# Designing a minibinder against an EthD domain protein

The target was an EthD domain-containing protein from an Actinomycetes bacterium, and the sequence used may be just one domain of it. The site covered a helical stretch and the neighbouring beta strands, offering both hydrophobic surface and charged or polar side chains.

Target sequence: MTVKVHIWLRRKEGISPEDFREYWVNTHAPISRDGYEHLKGYDIHLVTKVPRDAEAPYDGLAVLTWEDRDGFGADMQSEVAKQGTDDLANFTSASGLLFVEEIPVK

The starting design was a 76-residue helical minibinder that met the target through its first and third helices.

Starting binder: SNRREILEKALKSLREMLEVARKLGMEEGVEEIEKVMKKIERALEEGDYDIDELFDELAQVQFYMRKLEAFAKKKQ

A model of the two together, with the target as the first chain:
């Protein structure tokens, strides 16, 4: 059974949305993309617009996918997991990890 | 088994995190780490456990504690 994880990120105070995007794509994501042995998917979803009267709960969402819990468990115990989490402090002010069920309705 | 190896590595990691959490006075972090460590210890002793729940719980506590440690170091 696949494992799908959402990691929501808030931009670090004092960096622009452009710098947040650039760091995530070019510096942060490659740590996991290239380092995890069992990772099958990694997508970045950036918040680009917020309705005038709303406040976005985060600035971006990482969507990561493993094929099974064994691969996920092994990768989470690797040095890559520590490196990736440590790096969050360089460009984020807050984050959270969520396990999700993906239900394709179309 | 590969799962036993993963859990044994996890215990070592959690012991190190616990030590850091205690030094930094992170009482909620200490409680969360201890809960997960107990579950891992029982899983290793009995061999009958829900792998999905245990790996997910382990990942959550590790992510949370590593993040707290990293942000604390940035303040120094």
């Amino acid at each position: 059974m696949t494992v799908k994880v959402h990691i929501w990120l808030r931009r670090k105070e004092g960096i622009s949305p452009e710098d947040f995007r650039e760091y995530w794509v070019n510096t942060h994501a490659p740590i996991s993309r290239d380092g995890y042995e069992h990772l099958k998917g990694y997508d970045i979803h950036l918040v680009t617009k917020v309705p005038r009267d709303a406040e976005a709960p985060y600035d971006g969402l990482a969507v990561l996918t493993w094929e099974d819990r064994d691969g996920f468990g092994a990768d989470m115990q690797s040095e890559v997991a520590k490196q990736g989490t440590d790096d969050l402090a360089n460009f984020t002010s807050a984050s959270g990890l969520l396990f999700v069920e993906e239900i394709p309705v179309k | 088994s590969n799962r036993r190896e993963i859990l044994e590595k996890a215990l070592k990691s959690l012991r190190e995190m616990l030590e850091v959490a205690r030094k930094l006075g992170m009482e909620e972090g200490v409680e969360e780490i201890e809960k997960v460590m107990k579950k891992i210890e029982r899983a290793l002793e009995e061999g009958d456990y829900d792998i999905d729940e245990l790996f997910d719980e382990l990942a959550q506590v590790q992510f949370y504690m590593r993040k707290l440690e990293a942000f604390a170091k940035k303040k120094q």

Every structure and binding outcome below is a computer prediction, not a measurement. A script chose the mutations, all of them in the binder. Each variant was built on, and compared with, the best design up to that point, which I call the current lead.

## The middle of helix 3

The first variant was Gln62Val, at a glutamine that hydrogen-bonded to the target's Gln77. Put simply, it was predicted to make the binder stick far less tightly. No reliable bound arrangement emerged. Valine is short and has no polar group, so the missing hydrogen bond was a likely cause.

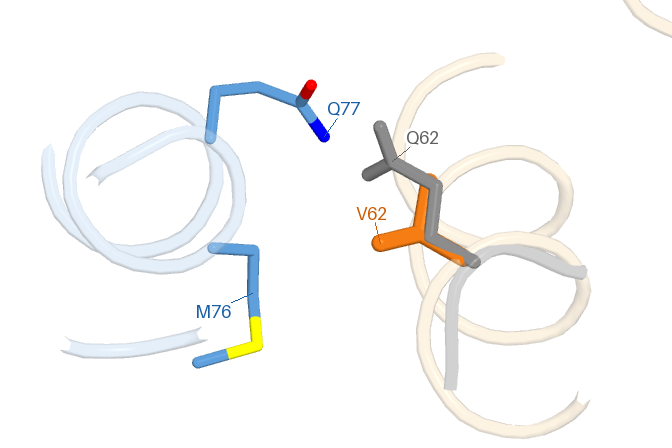
Gln62Val near the target's Met76 and Gln77, with the old side chain in gray, the new one in orange and target residues in blue. Each close-up shows one of several predicted models, with close polar atoms joined by dashes; only those that persist from model to model count as bonds in the text.

Next came Phe63Glu with Ala70Val. The phenylalanine lay against the target's Ile7, Thr85, Leu88, Gly96 and Leu97, while the alanine touched its Asp86. Upon these mutations, the complex was predicted to form far less readily, and the binder could not be placed with confidence. Burying a carboxylate in a mostly hydrophobic patch is costly, which made Glu63 the likelier culprit, although this variant could not separate the two.

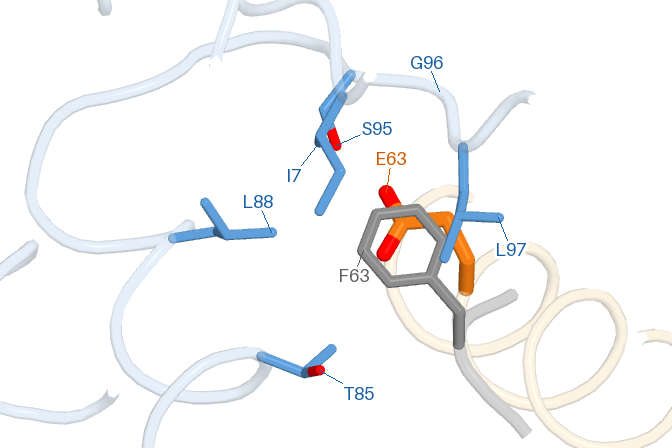
Phe63Glu, overlaid on the earlier design's pose, with the target's Ile7, Thr85, Leu88, Ser95, Gly96 and Leu97.

Ile51Ser was paired with Gln60Leu. Ile51 only grazed the target's Asp70, whereas Gln60 rested on target Leu97 and Phe99 and hydrogen-bonded to the Leu97 backbone. With both in place, the binder was expected to bind much worse. Leu60 kept the packing without the hydrogen bond, and Ser51 made no consistent contact. The binder's Arg66 gained a hydrogen bond to the backbone of target Met76, but its Arg3, Ile6 and Phe55 all lost packing, suggesting that the binder had shifted.

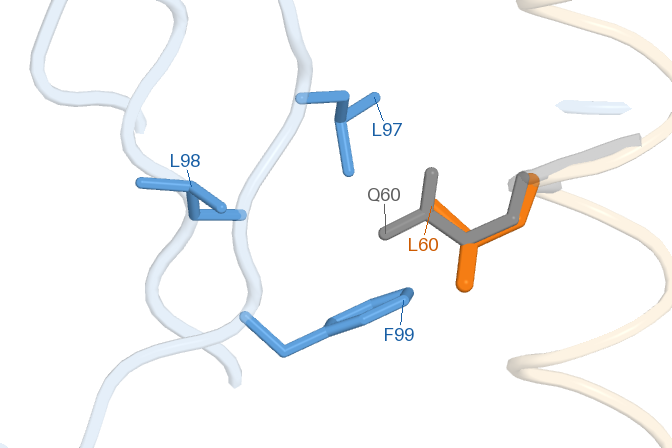
Gln60Leu beside the target's Leu97, Leu98 and Phe99.

Gln60Leu then appeared with Leu58Ile, at a leucine that just brushed the target's Gln77. What this pair produced was tighter predicted binding, and it became the current lead. Ile58 still hardly reached Gln77, Leu60 sat against target Leu97 and Phe99, and the binder's Ile51 now packed against target Arg69. Neither mutation could be credited alone. Since Leu60 was tolerated here, Ile51Ser looked like the liability in the previous variant.

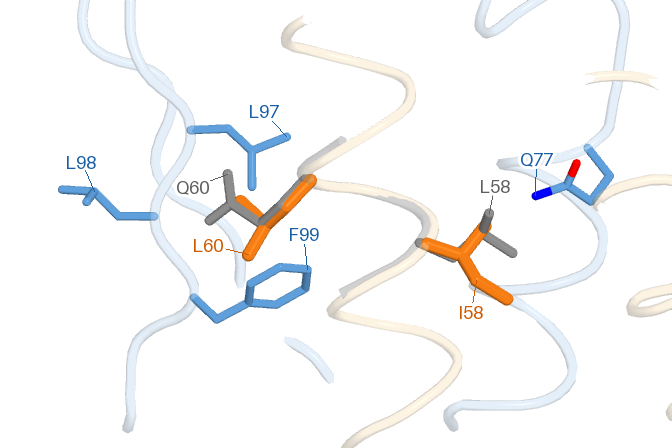
Gln60Leu and Leu58Ile with the target's Gln77, Leu97, Leu98 and Phe99.

Another variant combined Ala59Asn and Phe63Tyr. Ala59 nestled against the target's Phe72 and Met76, and in this lead Phe63 contacted its Thr85, Leu88, Gly96 and Leu97. In short, the modelled binder held on far less tightly. Asn59 additionally reached target Phe99, while Tyr63 lost Thr85 and hydrogen-bonded to target Ser95. Both mutations brought polar groups into hydrophobic surroundings, and shedding their water may have cost more than the new contacts returned.

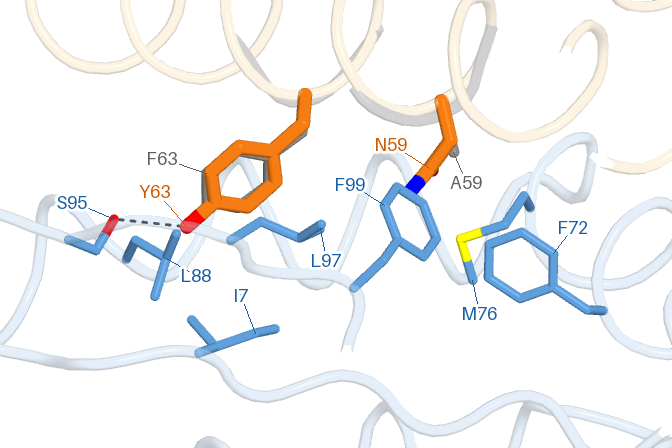
Phe63Tyr and Ala59Asn among the target's Ile7, Phe72, Met76, Leu88, Ser95, Leu97 and Phe99.

Ala59Leu with Gln62Tyr enlarged both that alanine and the glutamine bonded to target Gln77. After these mutations, the computed complex formed much less readily. Leu59 touched the same partners as alanine, Tyr62 only skimmed target Met76 and Gln77, and the binder's Arg3 and Ile6 lost packing. The extra bulk may have pushed helix 1 away, though the missing hydrogen bond could also have been responsible.

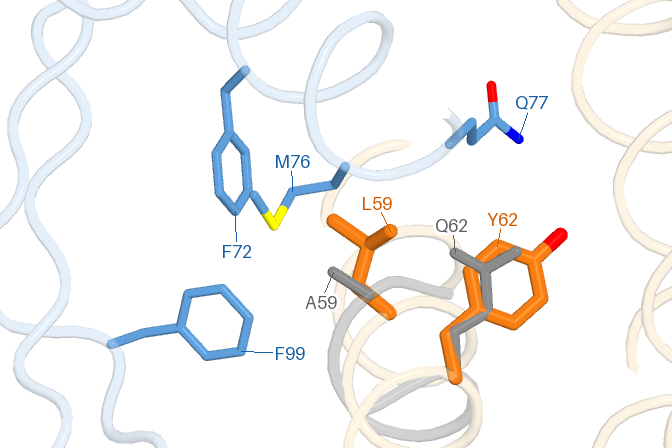
Ala59Leu and Gln62Tyr near the target's Phe72, Met76, Gln77 and Phe99.

## Along the target's helices

Arg3Leu and Arg66Trp replaced two binder arginines. Arg3 formed a salt bridge with the target's Asp70, and Arg66 lay along its Lys82 and Thr85. Carrying both mutations, the binder was predicted to bind far worse. Leu3 scarcely reached Asp70, and the binder's Ile51 left target Arg69. Trp66 added target Ala81, and the binder's Gln62 gained a hydrogen bond to the target's Met76 backbone. The lost salt bridge and the bulky ring were both plausible causes.

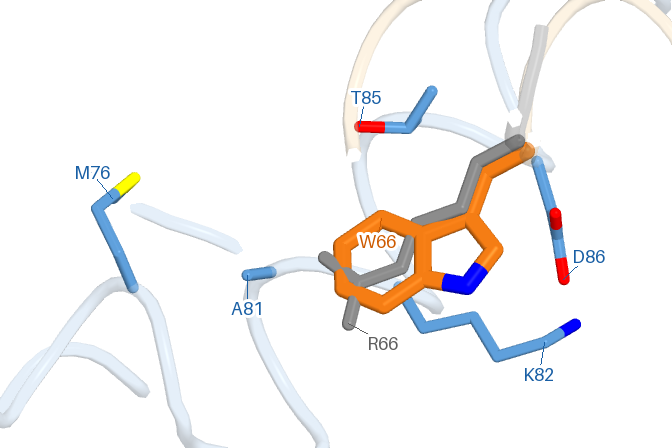
Arg66Trp with the target's Met76, Ala81, Lys82, Thr85 and Asp86.

Gln62His put an imidazole in place of the amide that bonded to target Gln77. The result was much weaker predicted binding. His62 made only glancing contact with Gln77, and the binder's Phe63 lost target Thr85. Histidine can hydrogen-bond, but its rigid ring apparently could not match glutamine's reach and geometry.

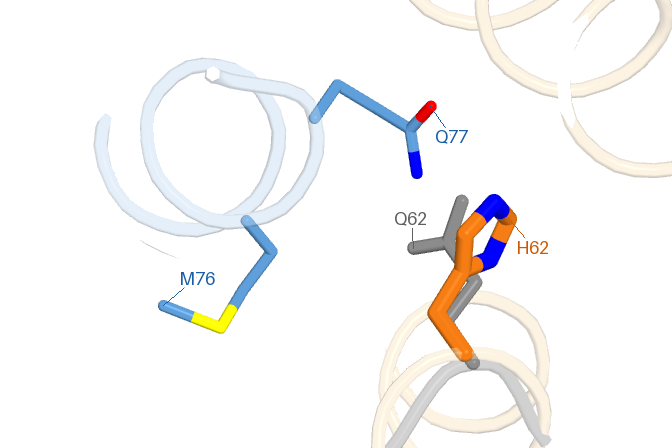
Gln62His beside the target's Met76 and Gln77.

Arg66Ile changed only the arginine lying along target Lys82 and Thr85. Simply put, the binder was expected to stick less tightly. Ile66 kept both partners and added target Asp86, so the contacts did not explain the drop. Arginine's charge may have suited this partly exposed spot near an aspartate.

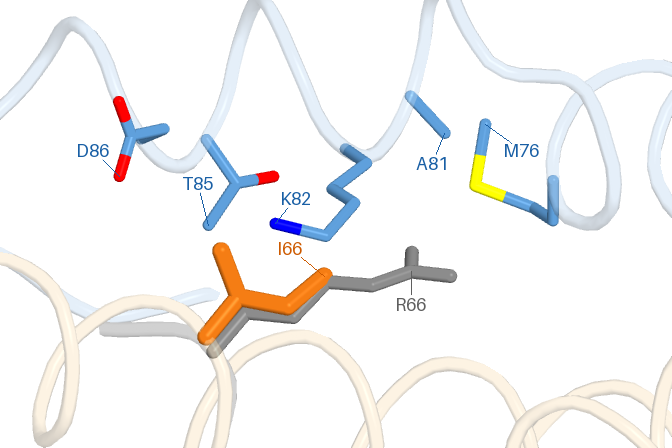
Arg66Ile with the target's Met76, Ala81, Lys82, Thr85 and Asp86.

Ala70Val returned on its own, at an alanine that now only grazed the target's Asp86 and Ala89. Upon this mutation, the modelled complex formed about as readily, and the lead was unchanged. Val70 packed against Asp86, but the binder's Phe71 and Lys74 lost target Ala89, and Lys74 lost its hydrogen bond to target Asn90. The gain and losses may have cancelled. This also pointed to Phe63Glu as the problem in the earlier pair.

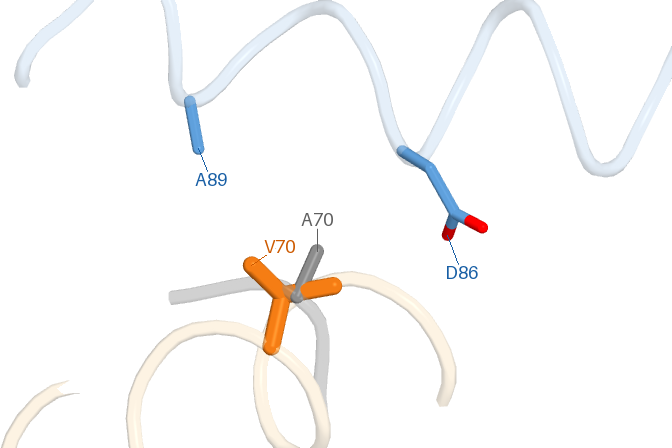
Ala70Val next to the target's Asp86 and Ala89.

Arg3Tyr replaced the arginine that paired with target Asp70. With tyrosine there, the binder was predicted to bind much worse. Tyr3 still touched Asp70 and hydrogen-bonded to it, while the binder's Ile51 lost target Arg69. A neutral hydrogen bond seemed a poor substitute for the salt bridge, in keeping with the variant that carried Leu3.

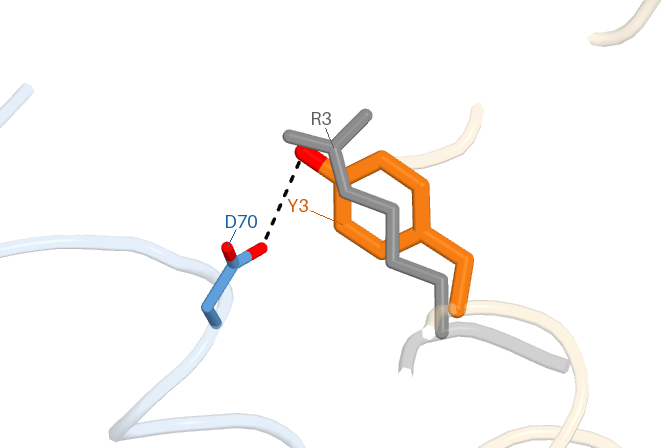
Arg3Tyr beside the target's Asp70.

Arg66Leu put another aliphatic residue in place of the arginine against target Lys82 and Thr85. What it produced was far weaker computed binding. Leu66 retained both contacts, although the binder's Ile51 again left target Arg69. Every hydrophobic replacement at position 66 had appeared in a poorer design, suggesting that arginine supplied more than packing.

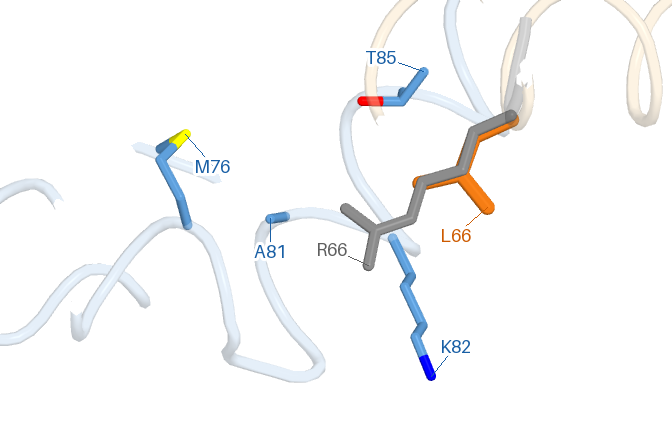
Arg66Leu with the target's Met76, Ala81, Lys82 and Thr85.

Ile6Asn altered a helix 1 residue that covered the target's Gly73 and Ala74. In plain terms, the binder was predicted to hold less tightly. Asn6 kept only Ala74, and target Arg69 lost both its packing with the binder's Ile51 and its salt bridge with the binder's Asp52. Glycine and alanine leave a flat patch on a helix, which a branched hydrophobic side chain probably covered better.

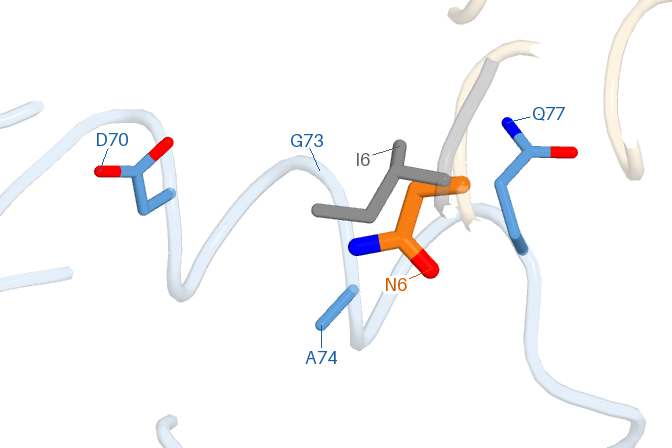
Ile6Asn near the target's Asp70, Gly73, Ala74 and Gln77.

## The strand edge and the periphery

Phe71Tyr added a hydroxyl to a ring that contacted the target's Leu88, Ala89, Thr92 and Ser93. Upon this mutation, the complex was predicted to form more readily, and the variant became the current lead. Tyr71 packed against target Ala89, Ser93 and Ala94 and hydrogen-bonded to Thr92 and Ser95. Where the target's loop ran into a strand, tyrosine could keep aromatic packing while finding polar partners, which likely explained the gain.

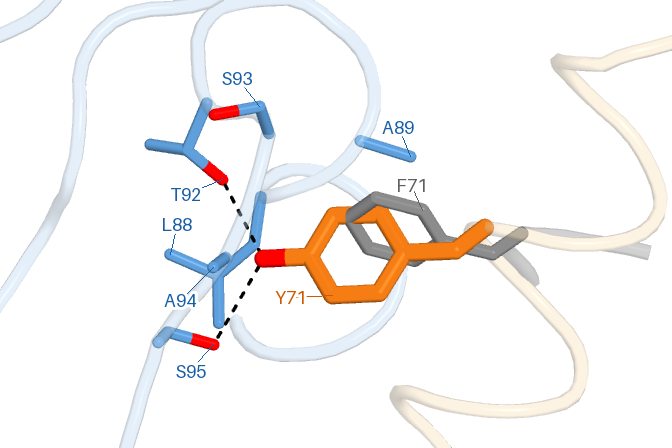
Phe71Tyr with the target's Leu88, Ala89, Thr92, Ser93, Ala94 and Ser95.

Leu60Asn replaced the leucine resting on target Leu97 and Phe99. With it in place, the binder was expected to bind about the same, so Leu60 stayed. Asn60 made only slight contact with those residues, and the binder's Asp56 lost its packing against target Arg69. Leucine's packing seemed to contribute little, a further reason not to credit it alone for the earlier improvement.

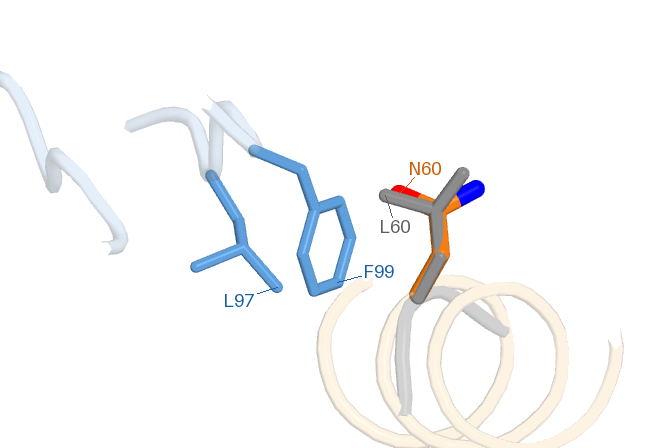
Leu60Asn beside the target's Leu97 and Phe99.

Gln62Lys swapped the partner of target Gln77 for a long, charged donor. It gave weaker predicted binding. Lys62 preserved the hydrogen bond, which may be why the drop was smaller than in the valine, tyrosine and histidine variants. The contacts did not explain the remaining deficit, though a neutral amide may simply have fitted better.

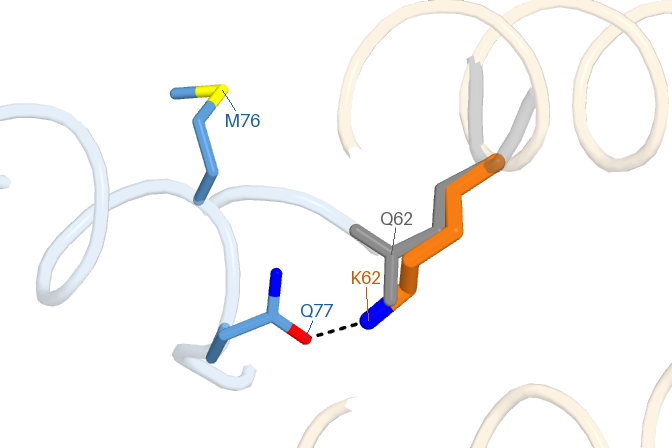
Gln62Lys near the target's Met76 and Gln77.

Lys74Ala trimmed a lysine that touched the target's Ala89 and hydrogen-bonded to its Asn90. Put simply, the modelled binder stuck about as well as before, and the lead stood. Ala74 lost the bond and hardly reached Ala89. Hydrogen bonds at an exposed rim compete with water, so this one was probably worth little.

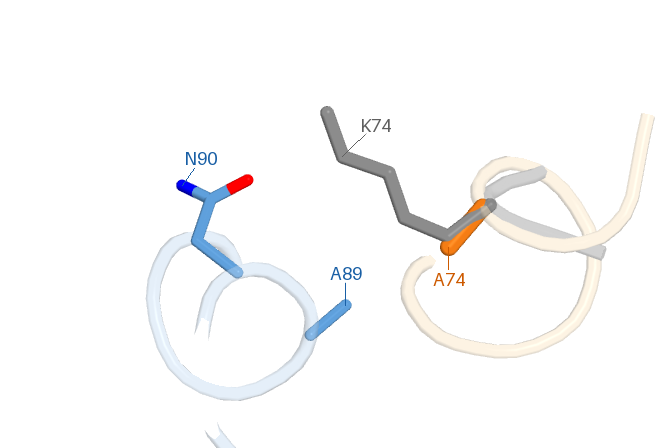
Lys74Ala with the target's Ala89 and Asn90.

Lys73Arg changed a residue with no consistent target contact. After the swap, the complex was predicted to form about as readily, and the mutation was not kept. Arg73 also stayed clear of the target and preserved the charge, so there was little reason for a difference.

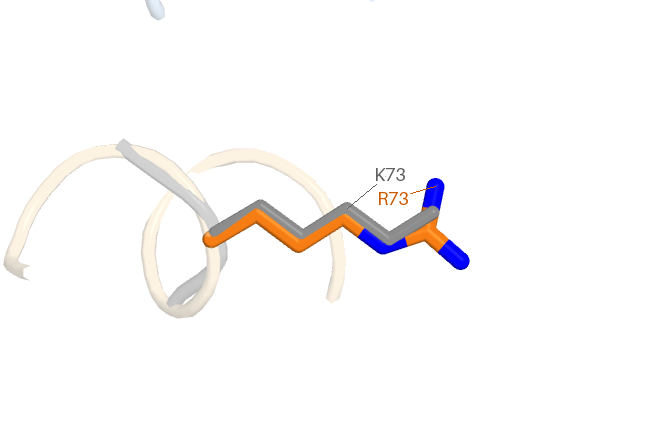
Lys73Arg, with no target residue close enough to draw.

Lys35Arg in helix 2 was combined with Leu68Ala in helix 3, where neither original residue made lasting contact with the target. With both in place, predicted binding was about the same, and the lead was retained. The new residues also stayed off the interface, which presumably accounted for the result.

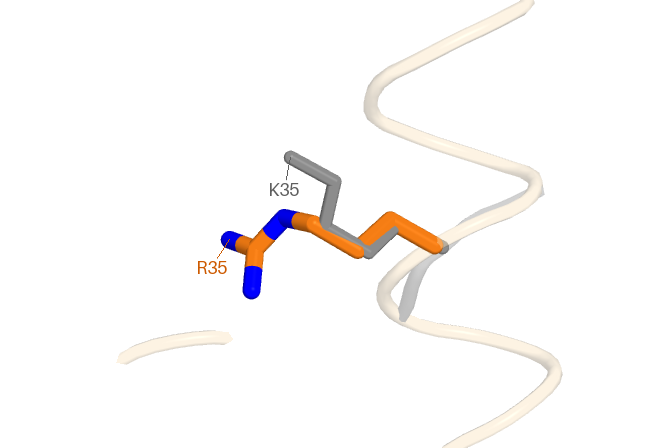
Lys35Arg, with no target residue near enough to show.

## The whole interface

The best design overall carried Leu58Ile, Gln60Leu and Phe71Tyr. It was predicted to bind better than the starting design, with a confidently modelled interface.

Final binder: SNRREILEKALKSLREMLEVARKLGMEEGVEEIEKVMKKIERALEEGDYDIDELFDEIALVQFYMRKLEAYAKKKQ

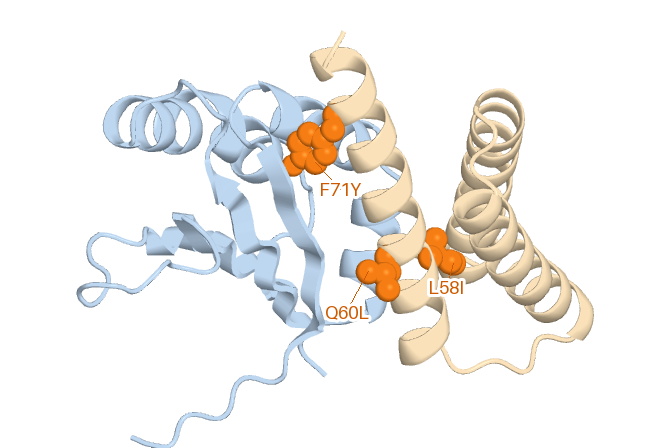
The final complex, with the target in pale blue, the binder in pale orange and side chains that differ from the start as orange spheres.

## What this target wants from a binder

The predictions favored a hydrophobic centre, with binder Phe63 on the patch around target Leu88 and Leu97, and a small Ala59 against target Phe72 and Met76. Evidence for both came only from paired mutations. Binder Ile6 suited the flat surface at target Gly73 and Ala74.

Around that centre, they favored specific polar side chains on the binder: Arg3 for target Asp70, Gln62 for target Gln77, Arg66 along target Lys82 and Thr85, and Tyr71 for target Thr92 and Ser95. Binder Asp52 and Asp56 formed salt bridges with target Arg69 but were never mutated, and the neighbouring Ile51 seemed worth keeping. Binder positions 35, 60, 68, 70, 73 and 74 tolerated the substitutions tried.

The predictions argued against putting polar groups into the hydrophobic centre, removing the charge at position 3, replacing Gln62, or making position 66 hydrophobic, even when the replacement touched more of the target.